# Mutating a minibinder against a YCII-related domain protein

The target was a YCII-related domain-containing protein from Thiotrichales.

Target sequence: MQIHIIDIHYLATQEEIAKVRPLHRDFLDIGYNKGIFIASGPKTSNTGGIIIARGDIQEIKEFIKDDPFHTNKVAEYHFTSFDAVKHIPELANS

Starting binder sequence: MTEEELDQGKVAVVRSLLNRYRRAGTEKGRRDRLRLIRFVAQKARALPPAFRRRMLRVLARFA

Predicted starting complex, target first:
Amino acid sequence: MQIHIIDIHYLATQEEIAKVRPLHRDFLDIGYNKGIFIASGPKTSNTGGIIIARGDIQEIKEFIKDDPFHTNKVAEYHFTSFDAVKHIPELANS
Amino acid sequence: MTEEELDQGKVAVVRSLLNRYRRAGTEKGRRDRLRLIRFVAQKARALPPAFRRRMLRVLARFA
């Protein structure tokens, strides 16, 4: 099963990010409902966030194009993928 | 960001995804579209009436 670490780095001030964050959170809810997002949250450094996703990387990259952080050009994204040869059973039951 | 601008932004995200799924022209795209419509319609029950009506009109165009 492919798991993807989506590393979000803010390119804008905290004020600008805060204006877009409600749209980003609604977008995240769509990703959770779709079954592709597992977990997400701000980095403890407050420099960005992390999304943990599962499934096809091309589908996930297409979906991420509609993230308000991306469309408003206030963040950049780095992807690290791995094959989850061990995982909790719940990740397989989607 | 004004409340109107925020509402318009939320509608725009949903419309863009619905368009993407419809343009795919695949059975997976159809399932993704219908799943999104169902999810947004359920969440719309908690929206202020004017915004809920706007969102539901968008969903209806893709049903």

Nothing was measured at the bench; every structure and every effect on binding was a computational prediction.

## Variant 1: Val14Ala/Ser16Asn

With Val14Ala/Ser16Asn in place, the binder was predicted to fall far short of the starting design, which remained the incumbent. On the binder's first helix, Val14 had only grazed target Ile30, while Ser16 had hydrogen-bonded to target Asp66. The variant could not be placed reliably on the target. The longer asparagine may have spoiled that bond, but the two mutations were not tested apart.

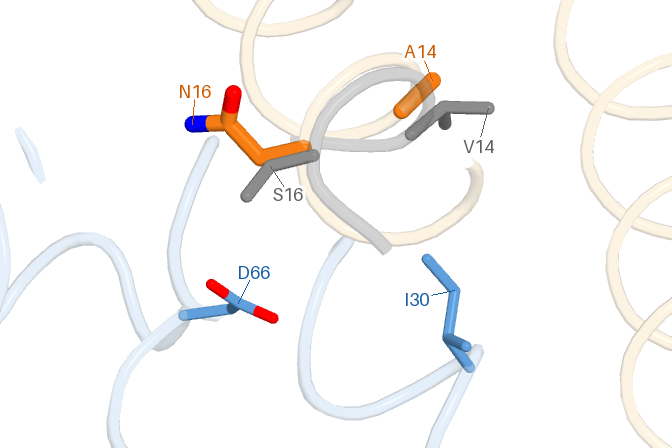
Val14Ala/Ser16Asn, with old side chains in gray, new ones in orange, and target Ile30 and Asp66 in blue. These views use one predicted model apiece and draw its polar contacts as dashes; the description keeps to bonds found in a majority of the models.

## Variant 2: Val14Ile/Leu17Trp

Versus the incumbent, Val14Ile/Leu17Trp was predicted to bind far worse. Binder Leu17 had nestled against target Ile30, Phe63 and Asp66, and the variant yielded no trustworthy complex. Tryptophan was plausibly too bulky for that spot, although the larger side chain at binder position 14 could also have contributed.

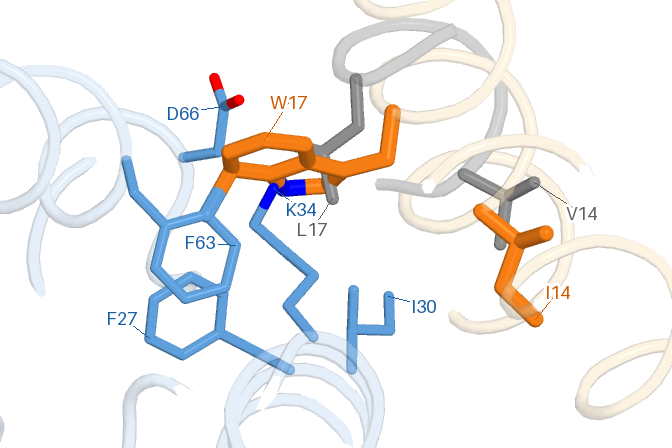
Val14Ile/Leu17Trp beside target Phe27, Ile30, Phe63 and Asp66.

## Variant 3: Leu6Met/Tyr21Phe

Grafting Leu6Met/Tyr21Phe onto the incumbent improved its predicted grip, and both mutations were carried forward. Binder Met6 lay against target Pro22 and Leu23, as leucine had. Further along the first helix, Phe21 kept tyrosine's contact with target Lys34 and added target Phe63, suggesting that a ring without a hydroxyl suited this partly nonpolar patch.

Elsewhere, binder Leu17 reached target Phe27, and binder Arg20 gained packing and a backbone hydrogen bond with target Glu62. Binder Met1 left target Leu23, and binder Lys10 lost its salt bridge to target Asp26. Neither mutation could be credited alone.

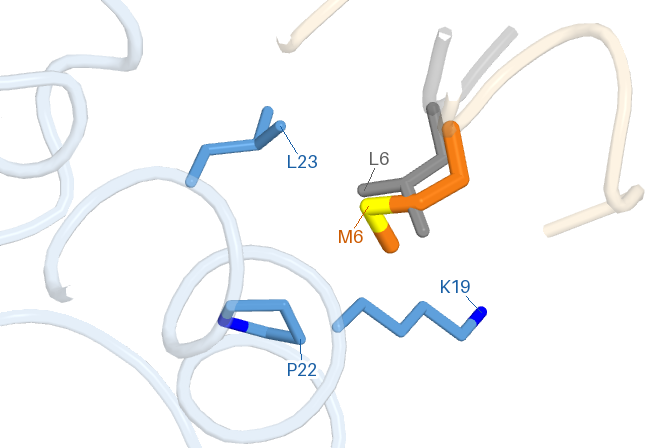
Leu6Met beside target Lys19, Pro22 and Leu23.

## Variant 4: Val13Ile/Arg35His

Val13Ile/Arg35His was computed to be unfavorable for binding and was set aside. Binder Val13 had touched target Phe27 and Pro68; isoleucine kept Pro68 but traded Phe27 for Leu23. On the binder's second helix, Arg35 had hydrogen-bonded to the backbone of target Asn33, and histidine still bonded to that residue and rested against it.

Binder Lys10 regained its bridge to target Asp26 but left target Leu23, and binder Leu17 lost target Phe27. Reduced cover of that aromatic ring was one possible cost.

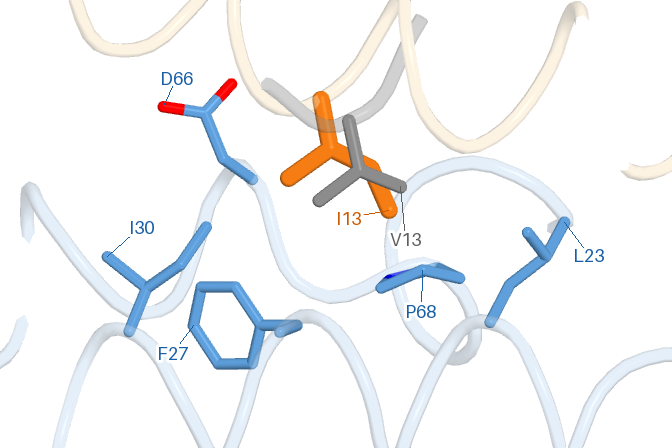
Val13Ile among target Leu23, Phe27 and Pro68.

## Variant 5: Lys28His/Asp32Glu

Predicted binding, given Lys28His/Asp32Glu, dropped steeply. On the binder's second helix, Lys28 had formed a salt bridge with target Glu59 while sitting near the like-charged target Lys34. Histidine, which is mostly neutral, removed that repulsion but offered Glu59 only a hydrogen bond. Binder Glu32, like aspartate, paired with target Lys34 and lay close to target Glu59, so the two acids may have been left without a compensating charge.

Binder Arg20 also lost its packing and backbone bond with target Glu62, and binder Leu17 left target Phe27, although binder Lys10 again bridged to target Asp26.

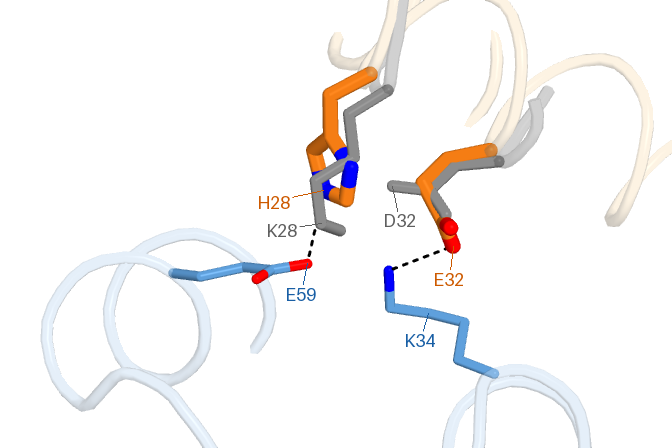
Lys28His/Asp32Glu opposite target Lys34 and Glu59.

## Variant 6: Arg20Lys/Phe39Ala

With Arg20Lys/Phe39Ala in place, the binder was expected to underperform the incumbent by a wide margin. Binder Arg20 had formed salt bridges with target Glu62 and Asp66, while Phe39, on the binder's second helix, had covered target Asp29, Ile30 and Asn33. No dependable binding arrangement emerged. Because lysine preserved the charge and alanine removed the whole ring, Phe39Ala seemed the likelier cause.

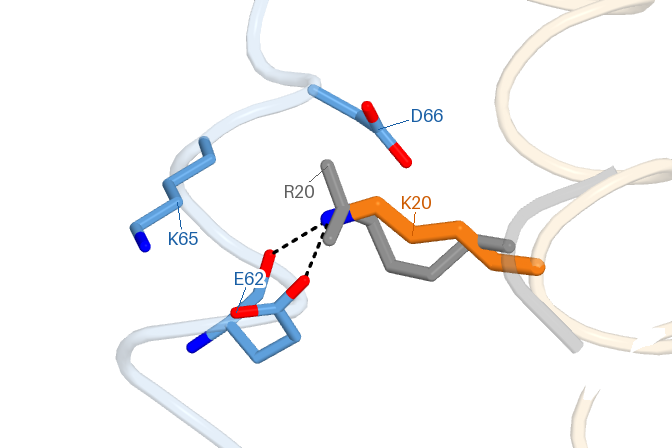
Arg20Lys beside target Glu62, Lys65 and Asp66.

## Variant 7: Arg20His/Phe39Thr

Compared with the incumbent, Arg20His/Phe39Thr was modelled as binding much worse. Its position on the target was uncertain, leaving only the old contacts to reason from. A short, largely uncharged histidine would probably struggle to bridge target Glu62 and Asp66, and threonine could offer target Ile30 little of phenylalanine's surface.

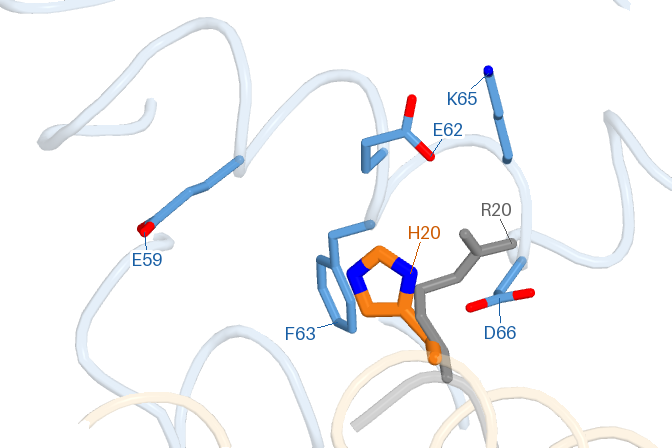
Arg20His near target Glu59, Glu62, Phe63 and Asp66.

## Variant 8: Arg20Lys/Phe39His

Introducing Arg20Lys/Phe39His greatly loosened the incumbent's predicted hold. Again no convincing complex formed, even though binder position 20 kept a charge and position 39 kept a ring. Histidine was perhaps too small and polar to replace phenylalanine over target Ile30, though this pair could not exclude a cost from the lysine.

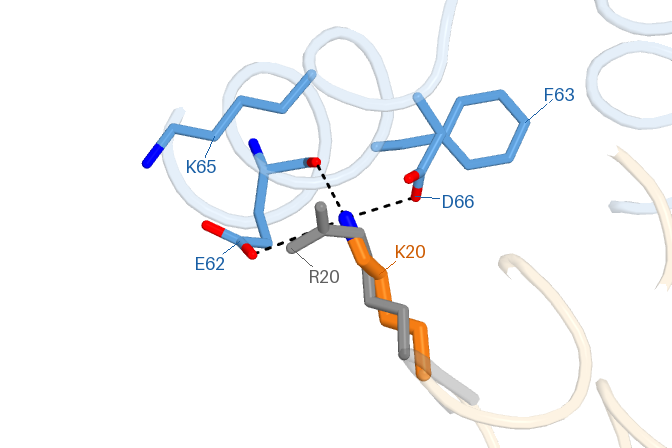
Arg20Lys with target Glu62, Phe63, Lys65 and Asp66.

## Variant 9: Val13Met/Phe51Gln

The predicted effect of Val13Met/Phe51Gln on binding was favorable, and this variant became the incumbent. Binder Met13 retained target Phe27 and Pro68 and extended to target Asp26. Binder Lys10 exchanged packing against that aspartate for a salt bridge, while binder Leu17 lost target Phe27.

Flexible, unbranched methionine may have fitted where isoleucine had not. Position 51, on the binder's third helix, made no lasting target contact before or after, but an indirect contribution remained possible.

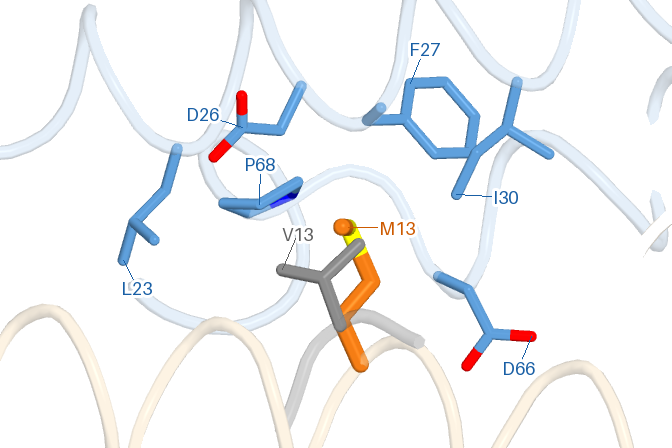
Val13Met among target Leu23, Asp26, Phe27 and Pro68.

## Variant 10: Phe21Asp/Phe39Leu

Computed binding fell with Phe21Asp/Phe39Leu. Binder Asp21 formed a salt bridge with target Lys34 but gave up the ring's packing against that lysine and target Phe63. Binder Leu39 still met target Ile30 and Asn33 but no longer reached Asp29. The new charge pair apparently did not make up for the lost aromatic surface.

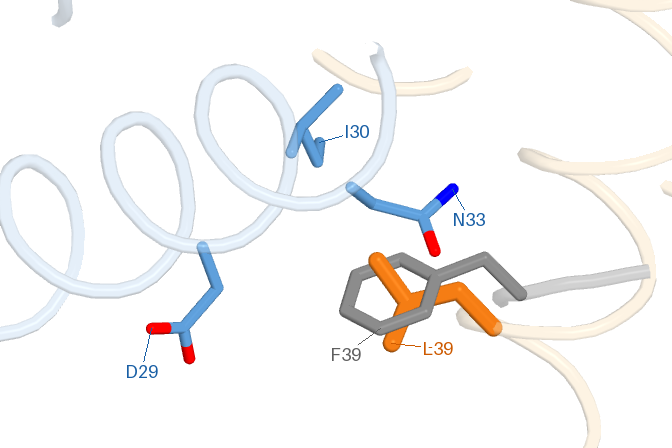
Phe39Leu beside target Asp29, Ile30 and Asn33.

## Variant 11: Met6Asp/Gly9Ser

Carrying Met6Asp/Gly9Ser, the binder was predicted to trail the incumbent. Binder Met6 had rested on target Pro22 and Leu23, whereas aspartate found no stable partner. Binder Ser9 only brushed target Leu23, as glycine had, and binder Met13 gained contact with that leucine. A short, charged side chain was probably a poor match for this nonpolar patch.

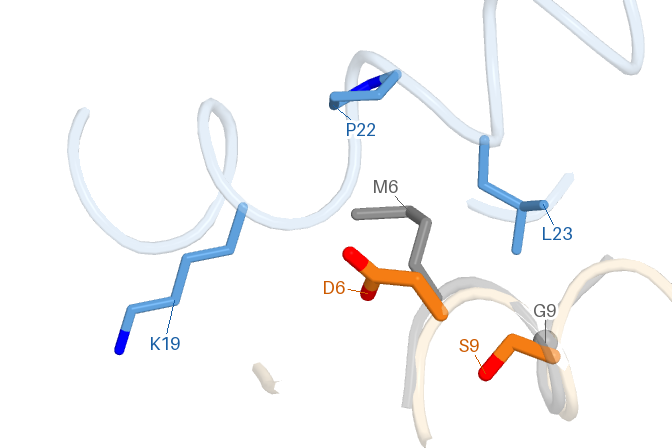
Met6Asp/Gly9Ser near target Lys19, Pro22 and Leu23.

## Variant 12: Asp7Phe/Arg20Lys

Versus the incumbent, Asp7Phe/Arg20Lys was predicted to bind better, and both mutations were kept. Binder Lys20 reproduced arginine's interactions: salt bridges to target Glu62 and Asp66, plus packing and a backbone hydrogen bond with Glu62. Binder position 7 had no persistent target contact as either residue, so the contacts did not explain the gain.

Lysine was evidently acceptable here, which strengthened the suspicion that variants 6 and 8 had suffered from losing binder Phe39.

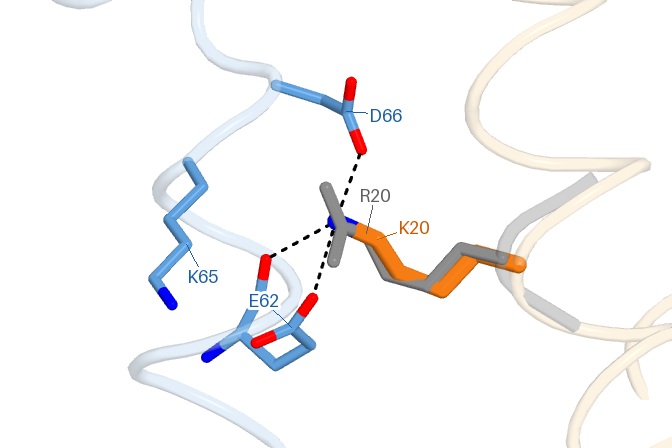
Arg20Lys facing target Glu62, Lys65 and Asp66.

## Variant 13: Leu36Tyr/Lys43Arg

Grafting Leu36Tyr/Lys43Arg onto the incumbent sharply weakened its modelled grip. On the binder's second helix, Tyr36 met target Ile30 as leucine had. Binder Lys43 had scarcely reached target Asp29, whereas arginine lay against it and formed salt bridges with both it and target Asp26.

Binder Met13 and Lys20 gained packing with target Ile30 and Asp66 respectively, and binder Asp32 no longer sat near target Glu59, but binder Phe21 lost target Phe63. The bulkier tyrosine may have shifted the helices, though these mostly attractive changes did not readily account for so large a drop.

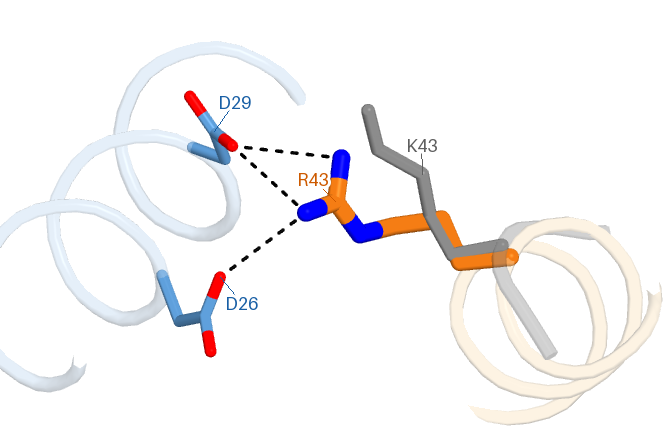
Lys43Arg beside target Asp26 and Asp29.

## Variant 14: Leu17Glu/Lys43Tyr

Leu17Glu/Lys43Tyr was computed to be strongly unfavorable for binding. The variant had no reliable placement on the target. Glutamate at binder position 17 would have put a negative charge against the nonpolar target residues Ile30 and Phe63 and next to target Asp66. That seemed a likelier problem than replacing binder Lys43, whose contact with target Asp29 had been marginal.

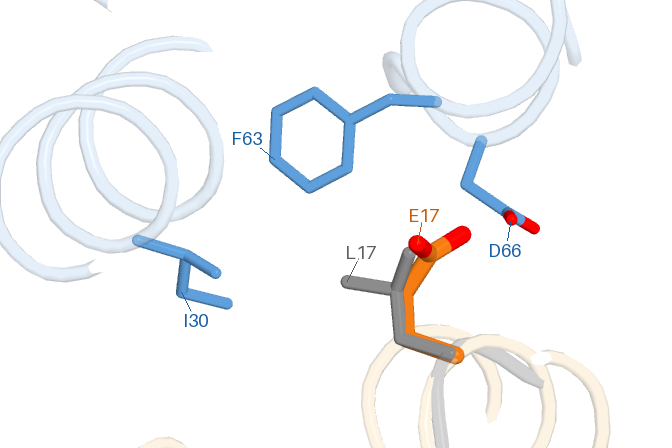
Leu17Glu overlaid on the earlier design's pose, with target Ile30, Phe63 and Asp66.

## Variant 15: Met13Lys/Lys28Asp

Expected binding, given Met13Lys/Lys28Asp, fell a long way. No credible complex was found, and either mutation could have been responsible. Lysine brought a charge to where binder Met13 had met target Asp26 and the nonpolar Phe27 and Pro68. Aspartate reversed the charge that had paired binder Lys28 with target Glu59.

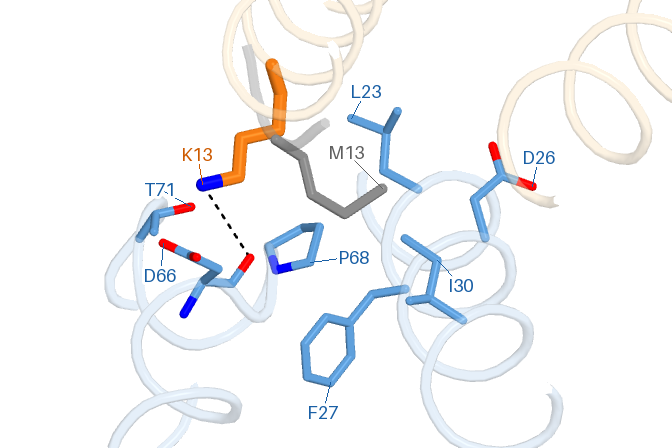
Met13Lys among target Asp26, Phe27, Pro68 and Thr71.

## Variant 16: Lys20Tyr/Phe21Gln

With Lys20Tyr/Phe21Gln in place, the binder was predicted to underperform the incumbent. Binder Tyr20 still leaned on target Glu62 but lost the backbone hydrogen bond and the salt bridges to target Glu62 and Asp66. Binder Gln21 only skimmed target Lys34 and left target Phe63. Losses of charge pairing and nonpolar packing probably both mattered.

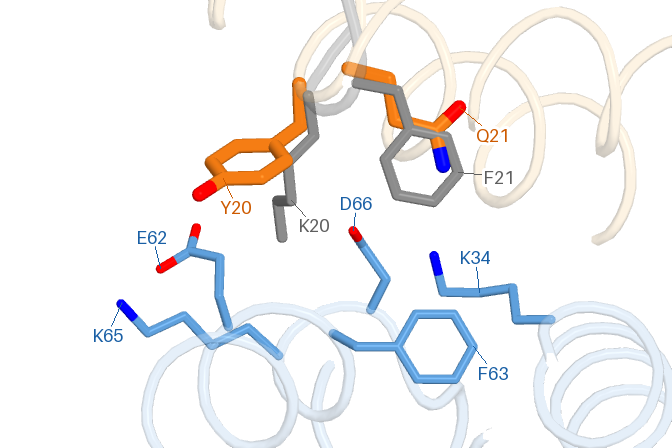
Lys20Tyr/Phe21Gln beside target Lys34, Glu62, Phe63 and Asp66.

## The resulting design

The best design was variant 12, which carried Leu6Met/Asp7Phe/Val13Met/Arg20Lys/Tyr21Phe/Phe51Gln and was predicted to bind far better than the start.

Final binder sequence: MTEEEMFQGKVAMVRSLLNKFRRAGTEKGRRDRLRLIRFVAQKARALPPAQRRRMLRVLARFA

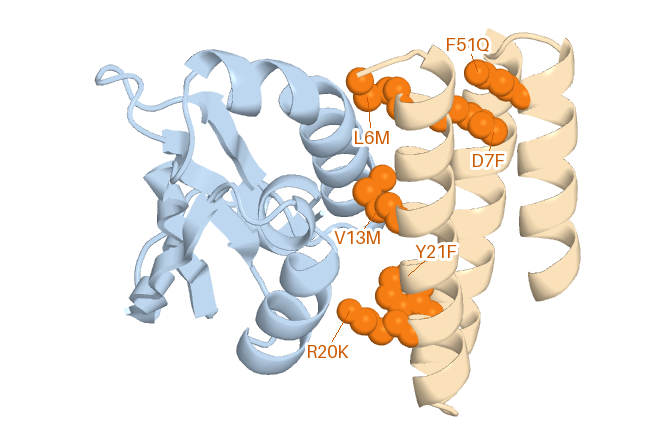
The final complex, with the target in pale blue, the binder in pale orange, and side chains that differ from the start as orange spheres.

## What the target asked of a binder

Because mutations came in pairs, preferences at single positions were inferences. On the binder's first helix, the predictions favored nonpolar side chains: Met6 on target Pro22 and Leu23, Met13 on target Phe27 and Pro68, Leu17 on target Ile30 and Phe63, and Phe21 on target Lys34 and Phe63. They also favored lysine or arginine at binder position 20, facing target Glu62 and Asp66, with the small binder Ser16 bonding to that same aspartate.

On the binder's second helix, they favored keeping Leu36 and the aromatic Phe39 over target Ile30, Arg35 at target Asn33, and Lys28 and Asp32 paired with target Glu59 and Lys34 respectively.

The predictions went against binders with charges at positions 6, 13, 17 or 21, large rings at 17 or 36, smaller residues at 39, or no positive charge at 20 or 28. New salt bridges did not rescue the variants that lost the aromatic contact between binder Phe21 and target Phe63.